# Reshaping a minibinder against a GNAT acetyltransferase

The target is a GNAT family acetyltransferase from Gammaproteobacteria: MNISITSATLNDVIAITALTHELGYAANETKTQEWLTYILNSATHAVLIAVSGEALCGWIVVEKRISLEAGFKAEITGLVVSTQHRRAGVGNKLVQAAQVWATDLGLTRLAVHSNTTRDASHSFYQSLGFALKKTSHNYEKTI

The starting minibinder has 91 residues: QTFNLDRLPNVYILEDGKLRPYDEPLPDEVKERIRKRLEELAKKYGEDFRKNEDATIYYLPPLASDPDNDYWYLIVRVGGGAIIFRLTVPR

The two are predicted to dock like this:
Amino acid sequence: MNISITSATLNDVIAITALTHELGYAANETKTQEWLTYILNSATHAVLIAVSGEALCGWIVVEKRISLEAGFKAEITGLVVSTQHRRAGVGNKLVQAAQVWATDLGLTRLAVHSNTTRDASHSFYQSLGFALKKTSHNYEKTI
Amino acid sequence: QTFNLDRLPNVYILEDGKLRPYDEPLPDEVKERIRKRLEELAKKYGEDFRKNEDATIYYLPPLASDPDNDYWYLIVRVGGGAIIFRLTVPR
Repeated sequence: MNISITSATLNDVIAITALTHELGYAANETKTQEWLTYILNSATHAVLIAVSGEALCGWIVVEKRISLEAGFKAEITGLVVSTQHRRAGVGNKLVQAAQVWATDLGLTRLAVHSNTTRDASHSFYQSLGFALKKTSHNYEKTI
Repeated sequence: QTFNLDRLPNVYILEDGKLRPYDEPLPDEVKERIRKRLEELAKKYGEDFRKNEDATIYYLPPLASDPDNDYWYLIVRVGGGAIIFRLTVPR
């Protein structure tokens, strides 16, 4: 199975929505198009898709982040792989492409937050050389 | 397995950020490409392959950034997941 990684465009909105929904997130085509439009116009984001021929296999979003206490880093904010294309290296290729994007921007750190209850995600990122740095709580307030 | 592509219940158009039913006949080129993909999947998955109602088709009219192509999507539920194809059709 030959997998290639390309930059997403608005022509990918249906595939991105379908992949996101397959994994249980609340997604619809209208909102996905709105959000993808914002991300594609951002100099600090990349949206990459994995394809095999005409088949759409996954997507990744990576962002250049800045904090006053630690400086710049790249952060993976979303990674989705089709259940029909698991065990084909799609996730690995997506993360590798995000790393290339980050390196091309002069960044030296690539971070991701993984849900503590998803053991497969921990094993996956550790196999790619990510080290566990910390566990933290996520707080949200409706305003 | 022969699919009646003119009577699929799940055909949509995404236009101006809005999803609506697509009530027109599929173009002949699009029907042929979709039929070939469905036949390939039926051969691969055999008895697990579902009928037409497991397939959804989307039409994306040309965007300003790519005005020379129509994009058609075929999404097929099979084996507990989905396979997503993007068919690029030059105008």

The site includes a target helix spanning L10 to E22, a neighboring helix bearing E29 and Q33, a strand edge around A55 and L56, and a loop carrying S82 and Q84. The binder's fifth strand pairs with that edge.

Every structure and outcome here is computed, with nothing measured in a lab. Each variant is compared with the parent sequence, the best design so far. Residues belong to the binder unless marked as the target's.

## The helical face and the strand edge

Problem: In the first strand, L14 rests against target I14 and E29. What does L14→I do?

Solution: Predicted affinity falls, so leucine stays. Isoleucine touches target I14 but misses target E29, and L60 loses contact with target I14. Branching closer to the backbone may fit this surface less well.

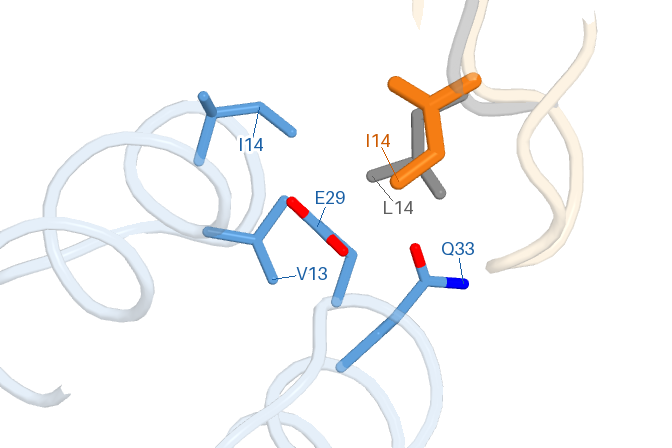
L14→I beside target V13, I14, E29 and Q33, with the old side chain gray, the new one orange and the target blue. Only one of the repeated predictions is pictured each time, with dashes for its possible hydrogen bonds; a bond that most other predictions lack is treated as absent in the text.

Problem: R33 and R37, on the first helix, form salt bridges with target E54, while the fifth strand's A82 makes backbone hydrogen bonds to target E22 and S82. What about R33→K, R37→P and A82→S?

Solution: The calculation disfavors this variant, and it is dropped. Both salt bridges vanish, serine bonds only to target E22, and I84 stops packing against target L56. Proline may distort the helix, though no replacement is isolated.

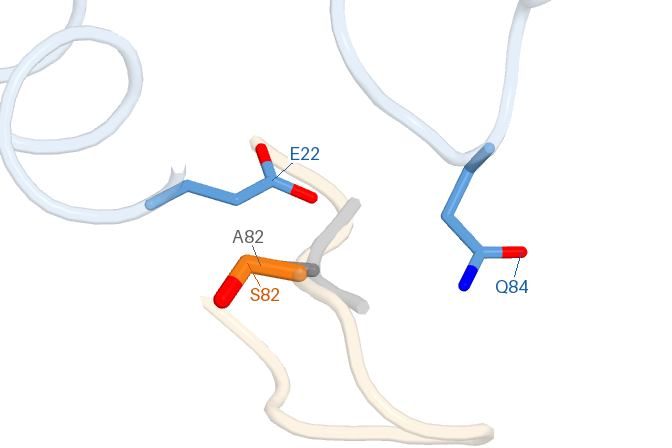
A82→S near target E22 and Q84.

Problem: A82 meets target E22 and S82 through its backbone. How does A82→L fare alone?

Solution: Computed binding goes up, and L82 joins the parent sequence. It keeps both bonds and adds packing against target A18 and E22, probably covering surface that alanine cannot reach. Elsewhere, L14 gains contact with target V13, and Y58 loses a hydrogen bond to target E29.

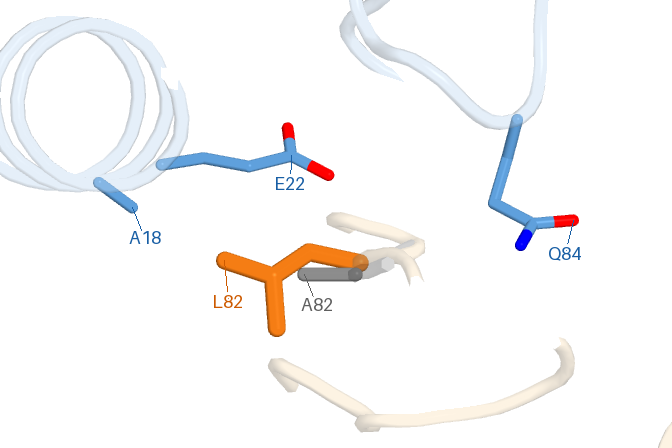
A82→L with target A18, E22 and Q84.

Problem: Helix residue Y45 hydrogen-bonds to target Q84, and loop residue L63 touches target L10 and N11. In the fifth strand, R86 forms a salt bridge with target D12 and pairs backbones with target E54. What follows from Y45→P, L63→I and R86→A?

Solution: Predicted affinity decreases sharply, and the parent sequence stands. No reliable bound arrangement emerges. Removing a salt bridge and putting proline in a helix are both plausible causes.

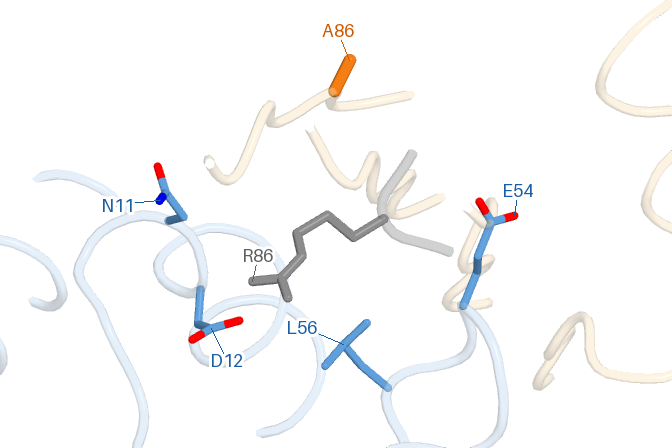
R86→A, overlaid on the parent's pose, with target N11, D12, E54 and L56.

Problem: I84, in the fifth strand, nestles among target A15, A18, L19 and L56 and pairs backbones with the last. What happens with I84→Y?

Solution: This replacement is strongly disfavored by the calculation and is discarded. The binder can no longer be placed with confidence, suggesting that tyrosine is too bulky for this hydrophobic pocket.

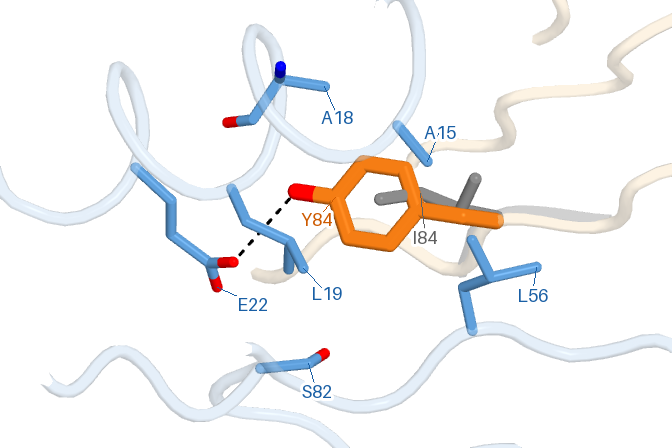
I84→Y among target A15, A18, L19 and L56.

## Around target N11 and the pocket

Problem: Neither T56 in the third strand nor S65 in a loop touches the target consistently. Do T56→S and S65→N matter?

Solution: Predicted affinity rises, and both are carried forward. N65 hydrogen-bonds to target N11, G17 gains a backbone bond to target T30, and S56 makes no lasting contact. Asparagine's longer reach may help, but neither replacement is tested alone.

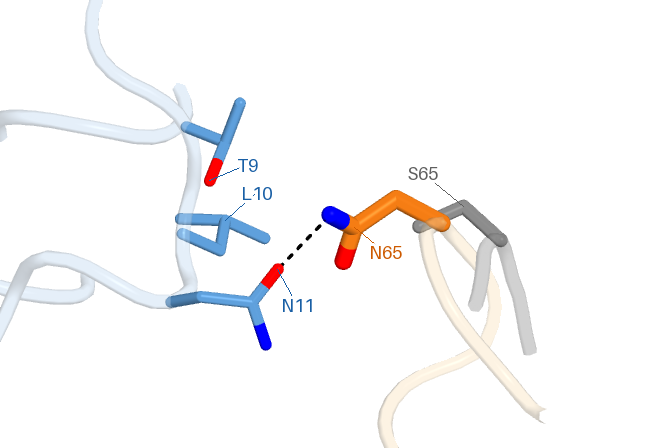
S65→N beside target T9, L10 and N11.

Problem: K18 in the second strand grazes target T30, Y71 in the fourth lies against target N11, and I84 fills the pocket. How do K18→L, Y71→Q and I84→R perform?

Solution: Computed binding goes down steeply, and none is kept. There is no trustworthy pose to inspect. Burying arginine's charge among nonpolar residues is likely costly, although the other replacements may contribute.

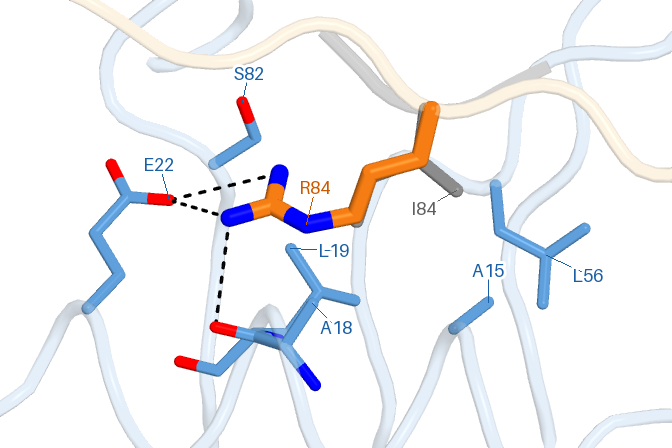
I84→R with target A15, A18, L19 and L56.

Problem: L60 in the third strand touches target N11, I84 occupies the pocket, and R86 engages target D12 and E54. What do L60→Q, I84→L and R86→Q bring?

Solution: Predicted affinity falls far below that of the parent sequence, which stays. The bound arrangement is again uncertain. Even leucine may be a poor shape for the pocket, but losing R86's charge or L60's packing could also explain it.

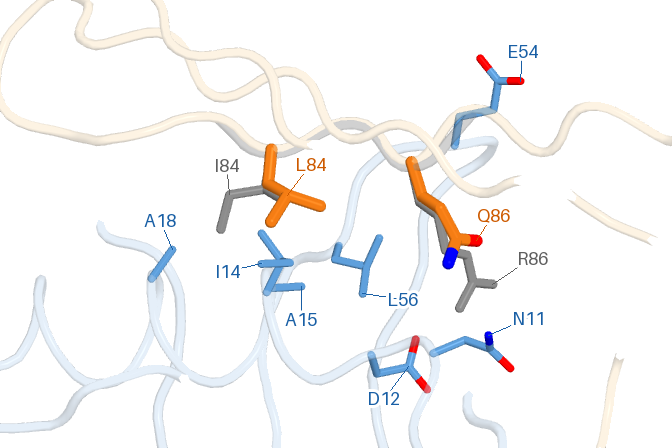
I84→L and R86→Q, overlaid on the parent's pose, near target D12, A15, E54 and L56.

## The flanking loops and the neighboring helix

Problem: The backbone of V78, in the fourth strand, bonds to target Q84, and F85, in the fifth, lies over target E54 and A55. What comes of V78→H and F85→H?

Solution: Computed binding is about level, so the parent sequence remains. Both histidines preserve the old contacts, suggesting tolerant positions. R37 gains packing on target E54, while R33's salt bridge, Y45's bond to target Q84 and one G17 bond to target T30 disappear.

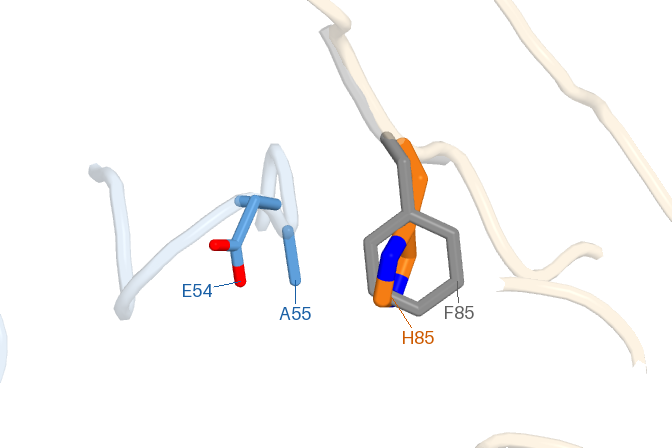
F85→H against target E54 and A55.

Problem: L14 touches target I14 and E29, loop residue G17 bonds through its backbone to target T30, and L60 meets target N11. What is the effect of L14→N, G17→H and L60→K?

Solution: The calculation heavily disfavors the trio, which is set aside. H17 gains packing on target T30 and Q33 and a hydrogen bond to the latter. However, N14 misses target E29, K60 only skims the surface, and N65 loses its bond to target N11. Trading two leucines for polar residues probably sacrifices useful packing.

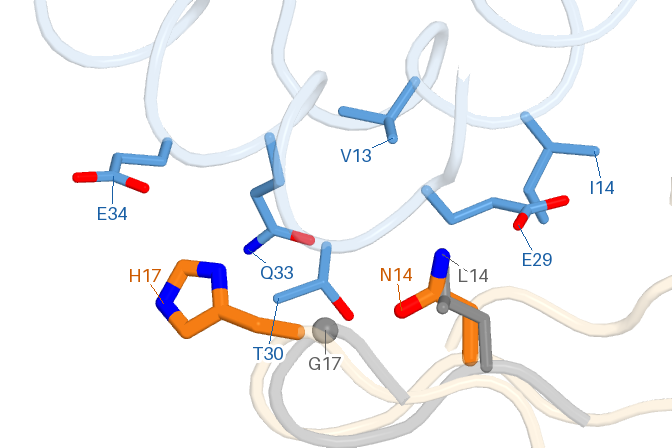
G17→H and L14→N near target I14, E29, T30 and Q33.

Problem: L14 sits against target I14 and E29, L63 against target L10 and N11, and Y71 against target N11. How about L14→Y, L63→N and Y71→W?

Solution: Predicted affinity increases, and all three enter the parent sequence. Y14 spans target V13, I14 and E29 and hydrogen-bonds to target Q33. N63 bonds to target N11, which W71 also touches. N65 and L87 gain packing on target T9 and E54 respectively, while G17 loses its bonds to target T30 and L19 loosens from target E29. Broader aromatic coverage and new polar contacts may share the credit.

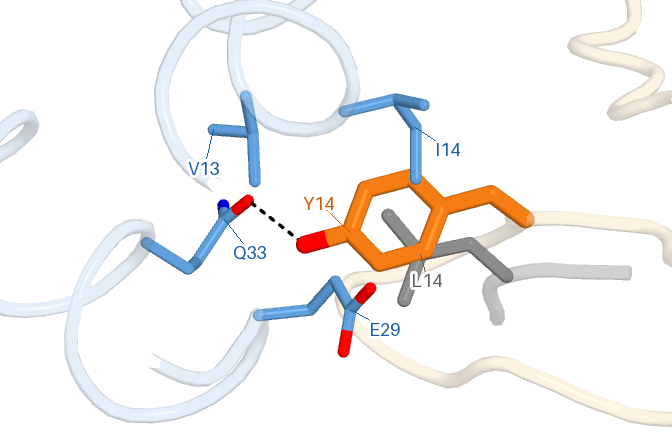
L14→Y with target V13, I14, E29 and Q33.

Problem: I83, in the fifth strand, leans on target Q84. What does I83→H change?

Solution: Predicted affinity holds roughly steady, and isoleucine stays. Histidine also contacts target Q84, though V78 and G79 lose their backbone bonds to it and I84 gains contact with target A18. This position seems more forgiving than the adjacent pocket.

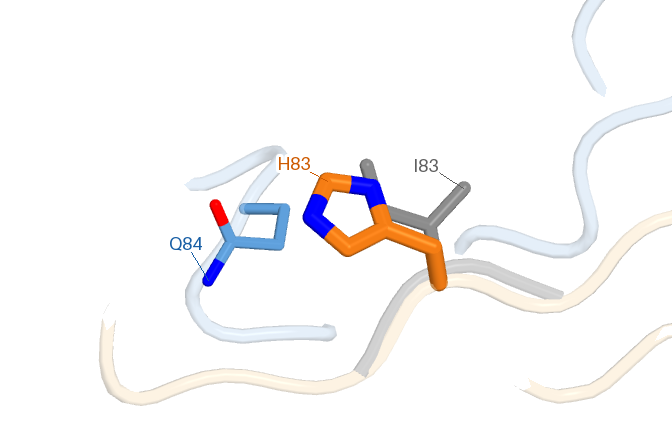
I83→H beside target Q84.

Problem: Loop residue D68 has no persistent target contact. Does D68→E make a difference?

Solution: The calculation shows no real preference, so D68 remains. Glutamate also makes no steady contact, and keeping the same charge away from the interface presumably changes little.

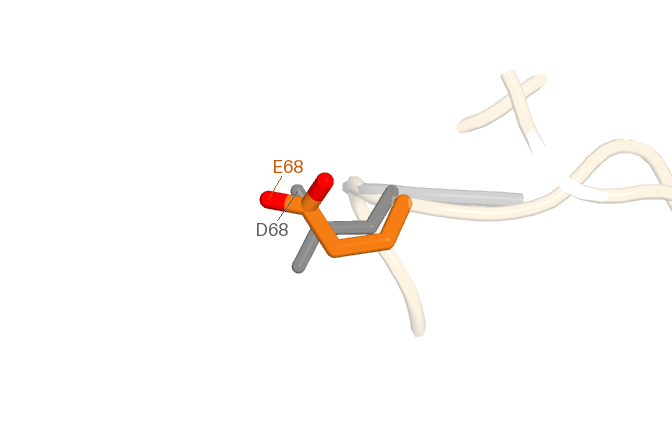
D68→E, with no target residue near enough to draw.

## Around target E54 and E29

Problem: In the fifth strand, I83 contacts target Q84 and L87 contacts target E54. What if I83→H is combined with L87→I?

Solution: Computed binding hardly moves, and neither is adopted. H83 still meets target Q84, the V78 and G79 bonds are lost again, and I87 only brushes target E54. The lost contacts appear dispensable.

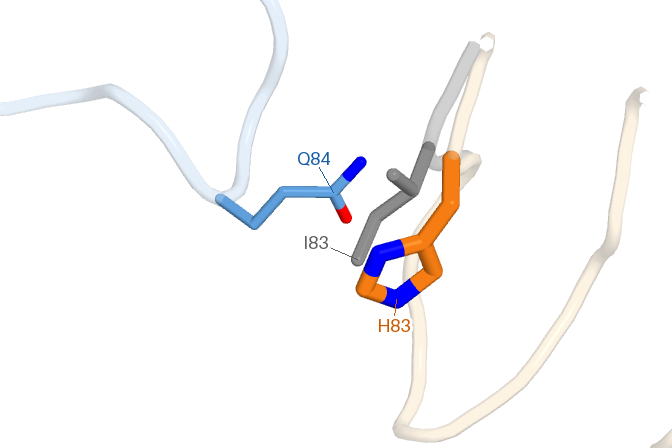
I83→H next to target Q84.

Problem: Y14 covers target V13, I14 and E29 and hydrogen-bonds to target Q33. What happens when Y14→F removes its hydroxyl?

Solution: Predicted affinity is essentially unchanged, and tyrosine is retained. Phenylalanine touches all four residues without the hydrogen bond, and I84 gains contact with target A18. The ring probably matters more than the hydroxyl.

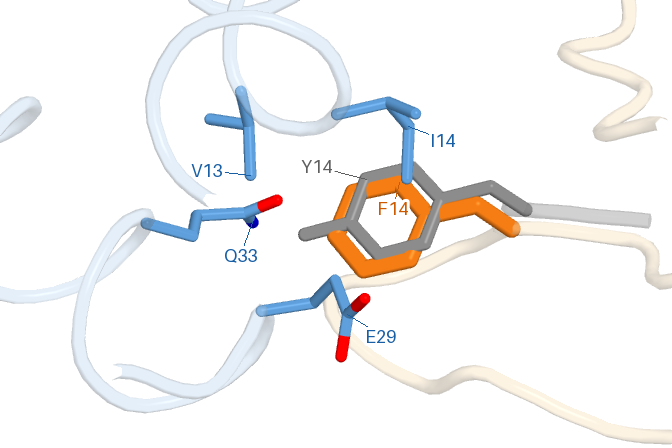
Y14→F among target V13, I14, E29 and Q33.

Problem: L87 rests on target E54. How does L87→I do by itself?

Solution: It is neither favored nor disfavored by the calculation, so leucine stays. Isoleucine makes only glancing contact with target E54, implying that this packing contributes little.

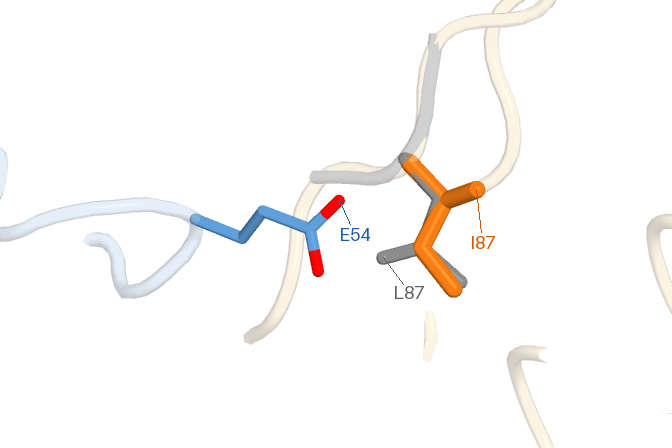
L87→I beside target E54.

Problem: L19, in the second strand, lightly touches target I14 and E29, while R33 forms a salt bridge with target E54. Where do L19→I and R33→Q lead?

Solution: Computed binding goes down, and the pair is dropped. I19 settles against target E29, but the new glutamine scarcely reaches target E54, and L87 loses its contact there. The missing charge may matter, yet the V78→H and F85→H variant loses the same bridge without a net penalty, so the contacts leave the cause open.

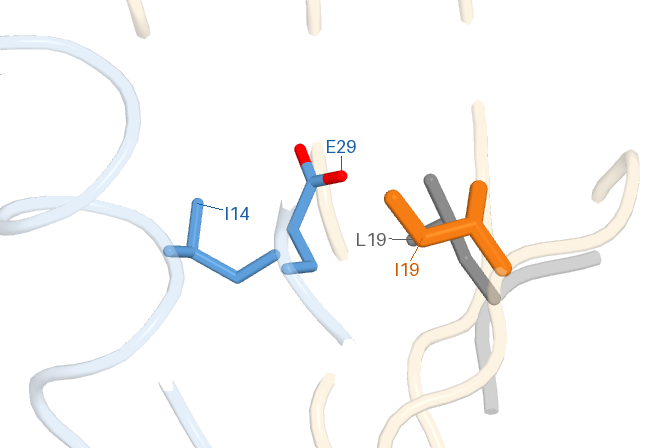
L19→I near target I14 and E29.

## The whole interface

The best design overall, with predicted binding far above the start, is: QTFNLDRLPNVYIYEDGKLRPYDEPLPDEVKERIRKRLEELAKKYGEDFRKNEDASIYYLPPNANDPDNDWWYLIVRVGGGLIIFRLTVPR

It carries L14→Y, T56→S, L63→N, S65→N, Y71→W and A82→L, and its interface is predicted with confidence.

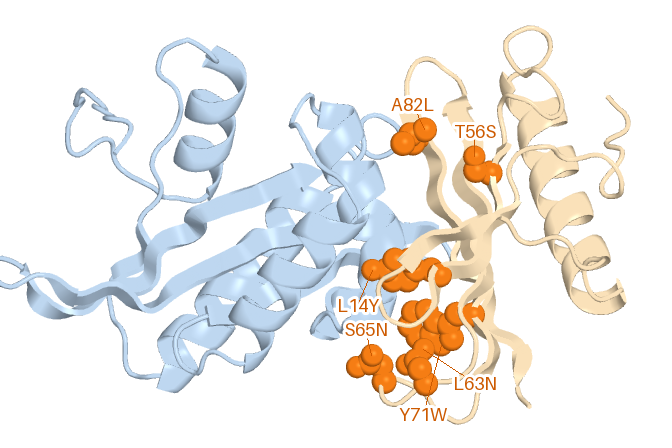
The final complex, with the target pale blue, the binder pale orange and side chains that differ from the start as orange spheres.

The predictions favor a binder strand paired with target E54 and L56, with leucine at 82 covering target A18 and E22 and isoleucine at 84 in the hydrophobic pocket. On evidence drawn largely from combined replacements, they also favor an aromatic ring at 14, asparagines at 63 and 65 and large nonpolar residues at 60 and 71 around target N11, and arginines at 33, 37 and 86 facing target E54 and D12. Positions 68, 78, 83, 85 and 87 tolerate the replacements tried.

The predictions argue most directly against tyrosine at 84 and isoleucine at 14. Less certainly, they advise against other changes at 84, proline in the first helix, small polar residues at 14, polar residues at 60, and giving up the interface arginines.